Biochemist: This site mixes acidic and basic side chains with aromatic rings, so a binder must pair charges and cover greasy surface while replacing the water it strips away. The target is a DUF3768 domain-containing protein from Alphaproteobacteria, and the binder is a nanobody, each numbered sequentially along its chain.

Target: METQGRADPQARIRQLNDQFRKLGIGNGSTMITPGIMEKGHVFMMAALLAVRTFNDFTNGNDPYGEHDFGAFTMGGERLFFKLDYYDHSLQAHSPNAADAAVTHRVLTIMLASEY

Starting nanobody: QVQLVESGGGPVEAGGSLRLSCAASGRYIEDYLLAWFRQAPGKEREFLSVLGWSGGSSSIADSVKGRFTMSRDPAKITVYLQMNGLKPEDTAVYYCAARYPGGSRYLYDPEYYYDWGQGTQVTVSS

Computed backbone of the complex, before any changes:
Amino acid sequence: METQGRADPQARIRQLNDQFRKLGIGNGSTMITPGIMEKGHVFMMAALLAVRTFNDFTNGNDPYGEHDFGAFTMGGERLFFKLDYYDHSLQAHSPNAADAAVTHRVLTIMLASEY
Amino acid sequence: QVQLVESGGGPVEAGGSLRLSCAASGRYIEDYLLAWFRQAPGKEREFLSVLGWSGGSSSIADSVKGRFTMSRDPAKITVYLQMNGLKPEDTAVYYCAARYPGGSRYLYDPEYYYDWGQGTQVTVSS
Repeated sequence: METQGRADPQARIRQLNDQFRKLGIGNGSTMITPGIMEKGHVFMMAALLAVRTFNDFTNGNDPYGEHDFGAFTMGGERLFFKLDYYDHSLQAHSPNAADAAVTHRVLTIMLASEY
Repeated sequence: QVQLVESGGGPVEAGGSLRLSCAASGRYIEDYLLAWFRQAPGKEREFLSVLGWSGGSSSIADSVKGRFTMSRDPAKITVYLQMNGLKPEDTAVYYCAARYPGGSRYLYDPEYYYDWGQGTQVTVSS
């Protein structure tokens, strides 16, 4: 997955994903699923923090380098987060996930069992 | 990474049916999406179907819609491809493949599946 020094759409997608996930920067929404909410406010806040600080990306779990998916165990539960890229209407995929001007990012935090 | 072993291939008459199995194992196997692909001689790998373990998203290629069905058995950590109404053009090596859910816009692209089984041959005679 090495780049050749030209524009690298996956590196830019990763940058935009990290900015939104970690800092809340950019056009996007965060969705918390019912399974997370039903565990209570303390669990939900811990899940949000765990997602913001997640950094366990490897070739095995992030082979495309986008940082758009992570899985981790917390409080005895297996959790996922996932980023999806939409156009501004939210009715179709983004025409270019590397272009923030045309992309709305949705970060979903969920139990693995809800996927 | 995961290990995948296909079985159930073989010769079959046109119009017949086969059920392929893919036994899966590995750490956190249930985080993965599992898919079926096939490769006819001289052709590129063709996406057929993908399924998650928790009853999430599924997809099936238009070319086999209505004839092929993918299913799972979580207790055996196994996925199946039920193939009905088989035609000579279905002759191919059939592969099971696995990937993480990220990069969802690439679900149909074989380059985005990291783990593959050895394949099982299906030969449909007229």

Structural biologist: Every structure and binding outcome here is computed from modelled interfaces, and none is measured.

Biochemist: The first design changes the binder's Tyr28 to Leu and Asp31 to Glu, both in CDR1. Is it a weaker or stronger predicted partner?

Structural biologist: Far weaker, it appears. Originally Tyr28 rests against the target's Arg78, while Asp31 forms a salt bridge with that arginine and touches the target's Phe80. The variant has no reliable pose. Glutamate keeps the charge, so its extra length or the missing ring may be responsible.

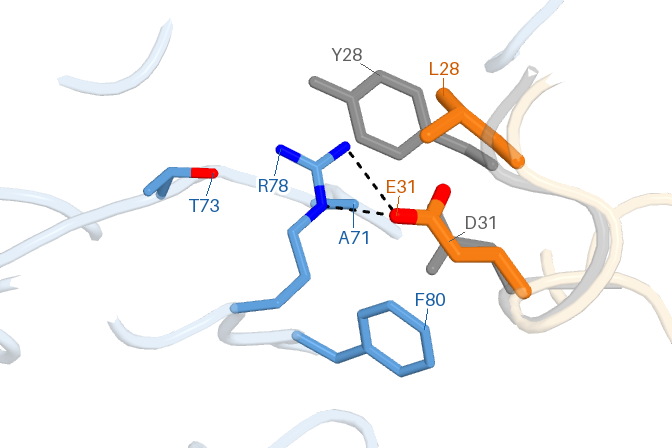
Asp31 to Glu and Tyr28 to Leu near the target's Arg78 and Phe80, with old side chains gray, new ones orange and target residues blue. The close-ups each come from a single predicted structure, whose polar contacts are dashed; the text goes by what most predictions agree on, which may be fewer bonds.

Biochemist: Does Asp31 to Met, with Tyr112 to Trp in CDR3, leave predicted binding intact?

Structural biologist: No, it impairs it severely, and the complex cannot be modelled confidently. Methionine cannot form the salt bridge, and tryptophan adds bulk where Tyr112 meets the target's Tyr64. Either could hurt.

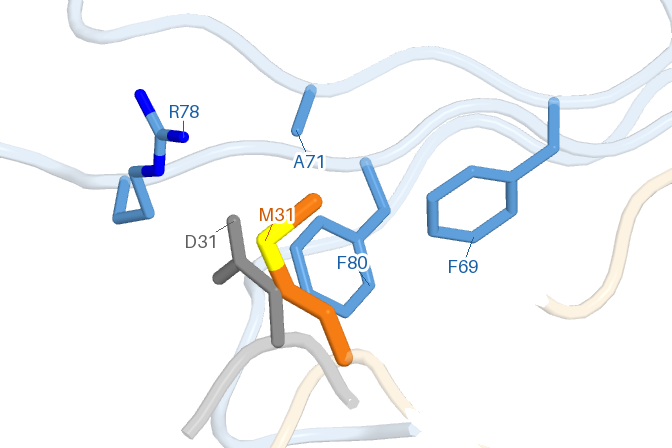
Asp31 to Met beside the target's Arg78 and Phe80.

Biochemist: With Gly52 to Arg in CDR2 and Arg105 to Asn in CDR3, does the design retain, exceed or fall short of the starting binding?

Structural biologist: It exceeds it in the prediction and becomes the running best. Gly52 has no steady contact, whereas Arg52 lies against the target's Tyr115. Asn105 gives up a salt bridge with the target's Glu66 but hydrogen bonds to its Lys82 and touches its His93. Exposed salt bridges often contribute little, which may make that trade affordable.

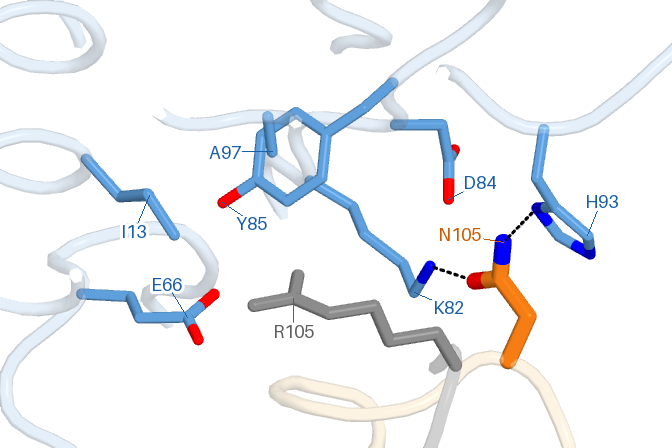
Arg105 to Asn among the target's Glu66, Lys82 and His93.

Biochemist: Suppose I claim that Arg52 back to Gly, with Tyr100 to Arg in CDR3, beats the running best. Do you agree?

Structural biologist: I disagree; predicted binding is far worse, with no dependable pose. The design removes both the arginine on the target's Tyr115 and the ring covering its Gly60, Asn61 and Phe69. The start docks with Gly52, so I suspect position 100, though it never changes alone.

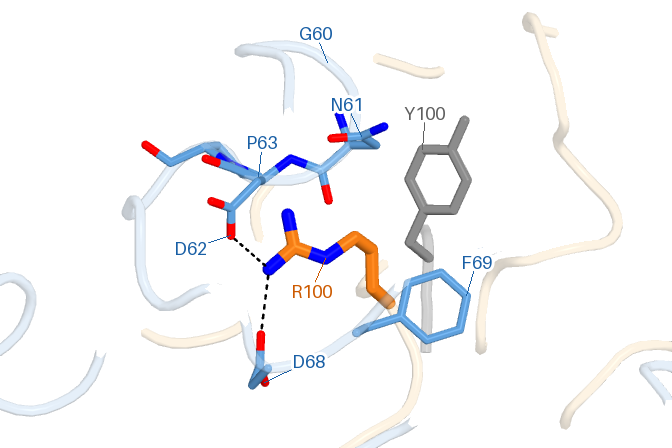
Tyr100 to Arg near the target's Gly60, Asn61 and Phe69.

Biochemist: Do Tyr28 to Phe and Asp31 to Asn make a weaker or stronger partner?

Structural biologist: Much weaker, by prediction, and the docking is uncertain. Both mutations roughly preserve shape beside the target's Arg78, but one removes a hydroxyl and the other a charge. Losing the salt bridge seems the likelier cost.

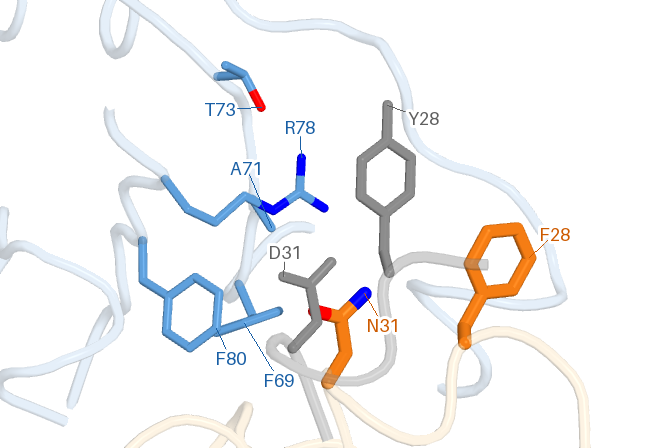
Asp31 to Asn and Tyr28 to Phe by the target's Arg78 and Phe80.

Biochemist: Does binding survive Gly102 to His and Tyr112 to Ile, both in CDR3?

Structural biologist: No, computed binding drops sharply, and no convincing pose emerges. Gly102 only grazes the target's Asp68 and Phe69, but histidine may not fit there. Isoleucine also replaces the ring against the target's Tyr64.

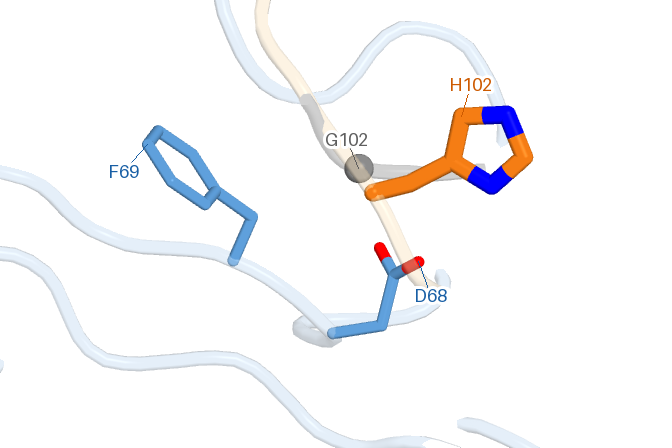
Gly102 to His next to the target's Asp68 and Phe69.

Biochemist: Take Tyr106 to His and Tyr114 to Phe, also in CDR3. Is binding retained, exceeded or reduced?

Structural biologist: Exceeded, in the model, so both carry forward. Neither residue at 106 makes a steady contact. Tyr114 touches the target's Pro63, and Phe114 reaches its Tyr64 too. A ring without a hydroxyl may settle more easily there, though the credit belongs to the pair.

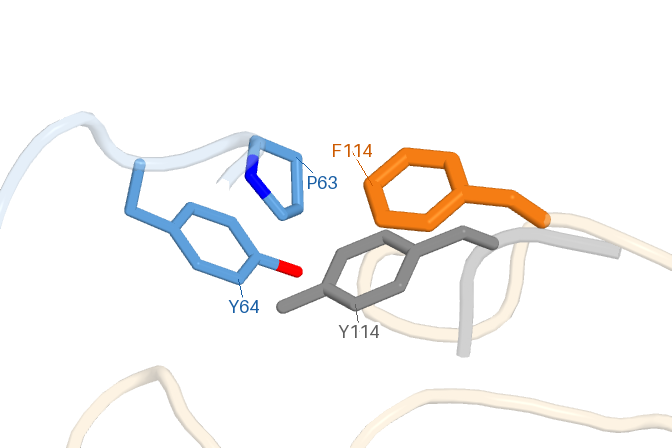
Tyr114 to Phe beside the target's Pro63 and Tyr64.

Biochemist: My claim is that Asp31 to Gln with Phe114 to Met binds better than the running best. Agreed?

Structural biologist: No; it is predicted to bind far worse. Gln31 still touches the target's Phe80 but loses the salt bridge to Arg78. Met114 keeps the target's Pro63 and loses Tyr64. The binder's Arg99 and Tyr100 gain contacts with Tyr64, apparently without compensating.

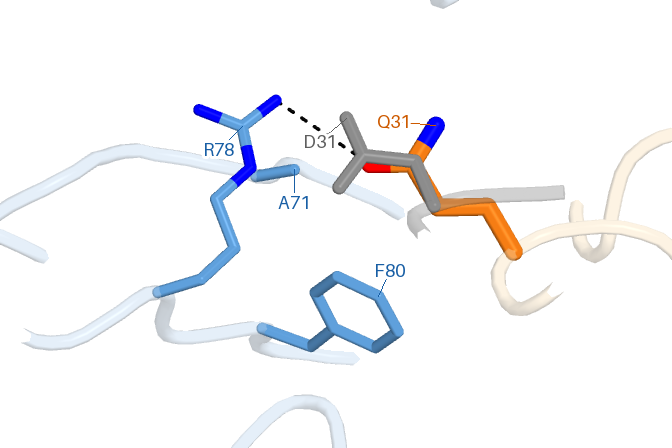
Asp31 to Gln near the target's Arg78 and Phe80.

Biochemist: Is Asp31 to Asn with Gly102 to Asn weaker or stronger?

Structural biologist: Far weaker, the prediction suggests, with no trustworthy pose. The target's Arg78 again loses its counter-charge, and a side chain appears where glycine skims the target's Tyr64, Asp68 and Phe69, possibly crowding them.

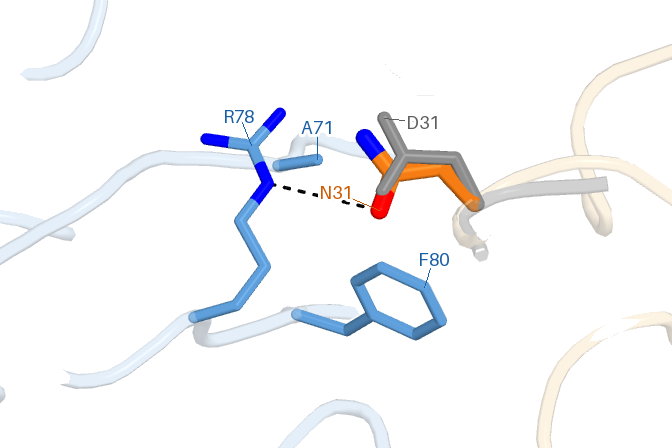
Asp31 to Asn alongside the target's Arg78 and Phe80.

Biochemist: Do Tyr28 to Asp and Arg52 to Ser leave binding intact?

Structural biologist: Yes, predicted binding is essentially untouched, and the running best stands. Asp28 swaps packing on the target's Arg78 for a salt bridge. Ser52 still touches the target's Tyr115 and hydrogen bonds to its backbone, as the binder's Ser57 now does. These polar contacts may offset the lost bulk.

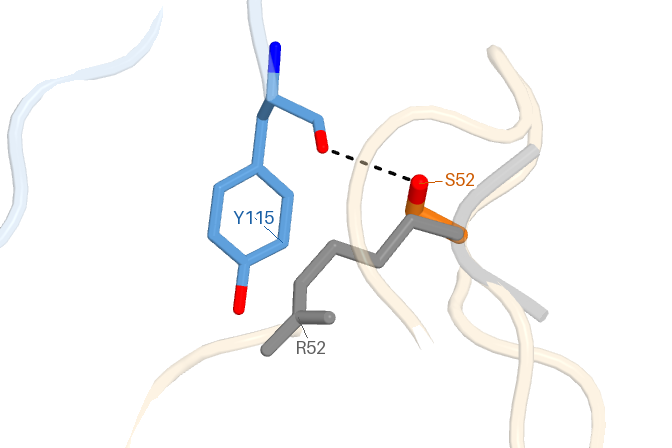
Arg52 to Ser beside the target's Tyr115.

Biochemist: Does Arg52 to Met with Tyr112 to Ser match, exceed or fall short of the running best?

Structural biologist: It falls far short in the prediction. Met52 keeps the target's Tyr115 and adds Phe80. Ser112 still touches the target's Tyr64, which gains the binder's His106 and loses Phe114. These contacts do not explain so large a drop.

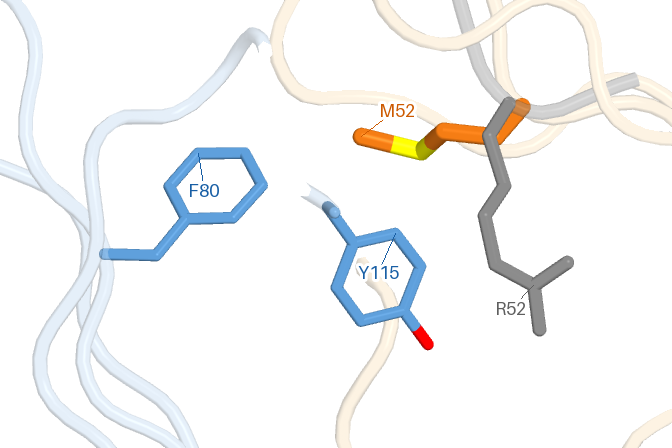
Arg52 to Met near the target's Phe80 and Tyr115.

Biochemist: Now I claim that Trp53 to Gln in CDR2, with Tyr112 to Gly, is a better binder. Agree or disagree?

Structural biologist: Agree, it is predicted to bind better and becomes the running best. Neither residue at 53 holds a steady contact. Gly112 replaces ring packing with a backbone hydrogen bond to the target's Tyr64. His106 now touches Tyr64, which Phe114 leaves, and hydrogen bonds to the target's Glu66, while Ser54 bonds to the backbone of its Tyr115. Glycine may let the loop resettle, but Gln53 could contribute. Smallness alone seems insufficient, given the Ser112 design.

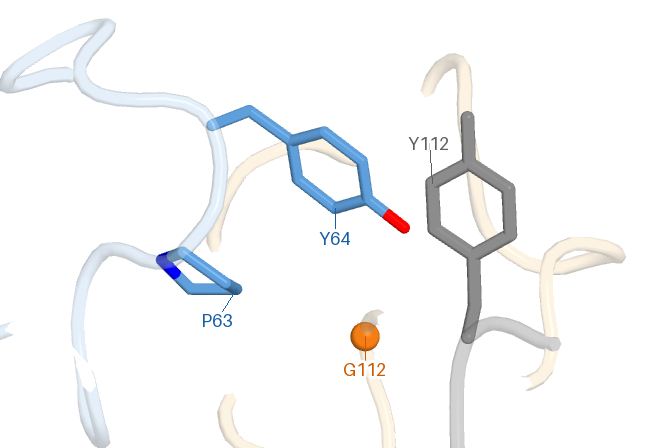
Tyr112 to Gly by the target's Pro63 and Tyr64.

Biochemist: Is Tyr28 to Asn with Gly102 to Met a weaker or stronger partner?

Structural biologist: Much weaker, as modelled. Asn28 hardly reaches the target's Arg78, Met102 presses on its Pro63 and Phe69, and the nanobody shifts. Despite new contacts with the target's Tyr115, hydrogen bonds from Ser104, His106 and Asp109 to the target's Lys82, Glu66 and Tyr64 disappear. Methionine may be wedging CDR3 out of place.

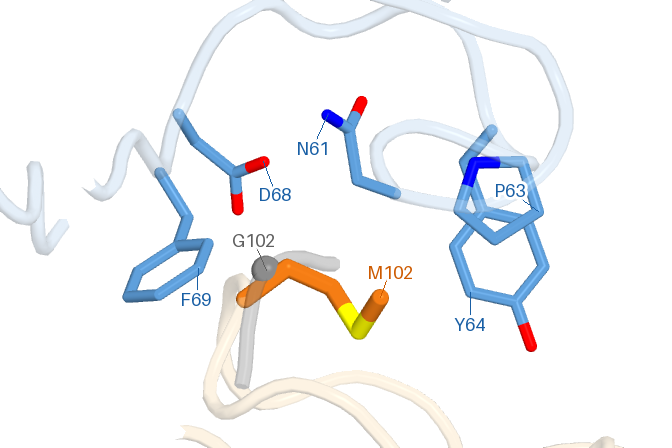
Gly102 to Met among the target's Pro63, Asp68 and Phe69.

Biochemist: Does binding withstand Ile29 to Phe in CDR1 and Ser58 to Asn in CDR2?

Structural biologist: Yes, the prediction is about unchanged, and neither is kept. Both positions lack steady target contacts before and after, which probably explains the indifference.

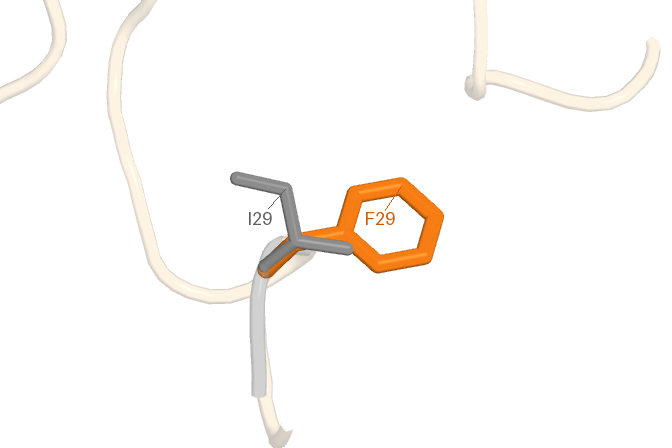
Ile29 to Phe, with no target residue close enough to draw.

Biochemist: Does Gly102 to Met with Phe114 to Lys retain, exceed or fall short of the running best's binding?

Structural biologist: It falls short, by prediction. Lys114 touches the target's Asn59, Gly60 and Pro63, as phenylalanine does. Met102 lies against the target's Tyr64 and Asp68, while the binder's Gly103 and Ser104 lose their hydrogen bonds to Asp68 and Lys82. That again suggests crowding, although lysine's charge could also cost something.

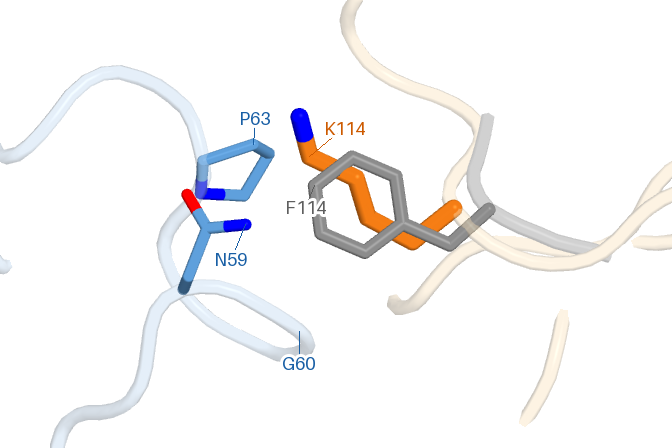
Phe114 to Lys near the target's Asn59, Gly60 and Pro63.

Biochemist: I claim that Tyr28 to Lys with His106 to Gly improves on the running best. Do you agree?

Structural biologist: I disagree; predicted binding is worse. Lys28 puts a positive charge beside the target's Arg78, presumably repelling it, and Gly106 abandons the target's Tyr64 and Glu66. The pose shifts, gaining contacts with the target's Phe80 and Tyr115, but Ser104 and Asp109 lose their partners.

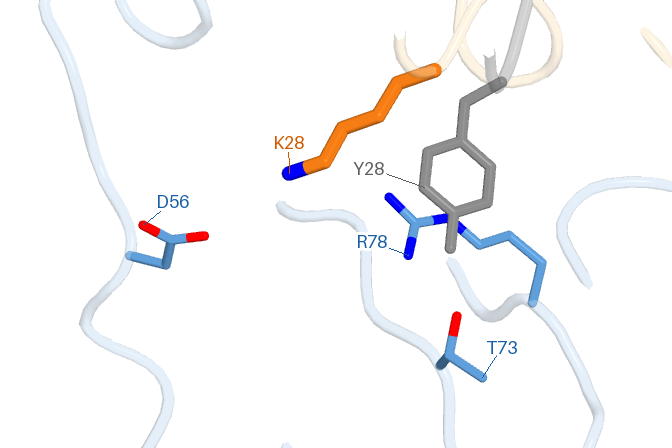
Tyr28 to Lys beside the target's Arg78.

Biochemist: Which design is best overall?

Structural biologist: The one carrying Gly52 to Arg, Trp53 to Gln, Arg105 to Asn, Tyr106 to His, Tyr112 to Gly and Tyr114 to Phe. It is predicted to bind far better than the start, with a confidently modelled interface.

Final nanobody: QVQLVESGGGPVEAGGSLRLSCAASGRYIEDYLLAWFRQAPGKEREFLSVLRQSGGSSSIADSVKGRFTMSRDPAKITVYLQMNGLKPEDTAVYYCAARYPGGSNHLYDPEGYFDWGQGTQVTVSS

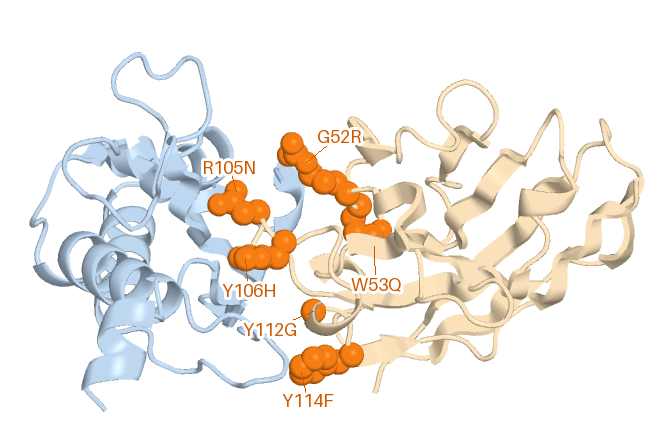
The whole final complex, target pale blue and binder pale orange, with side chains that differ from the start as orange spheres.

Biochemist: What does this target want from a binder?

Structural biologist: The mutations all come in pairs, so individual preferences are inferences. At the target's Arg78, the predictions favor a short acid at binder position 31, since every design replacing Asp31 fares far worse, and tyrosine or perhaps aspartate at 28. At the target's Tyr115, they favor arginine or perhaps serine at 52, with Ser54 bonding to the backbone.

In CDR3, they favor Tyr100 and Pro101 against the target's Phe69, Phe114 over its Pro63, and glycine at 102 and 112. Gly103, Ser104 and His106 supply hydrogen bonds to the target's Asp68, Lys82 and Glu66, while Asp109 and Gly112 hold its Tyr64. Asn105 stays, though its early contacts do not persist. The predictions argue against positive charge beside Arg78, losing the ring at 100, and side chains at 102, where added packing can come at the expense of the loop's hydrogen bonds.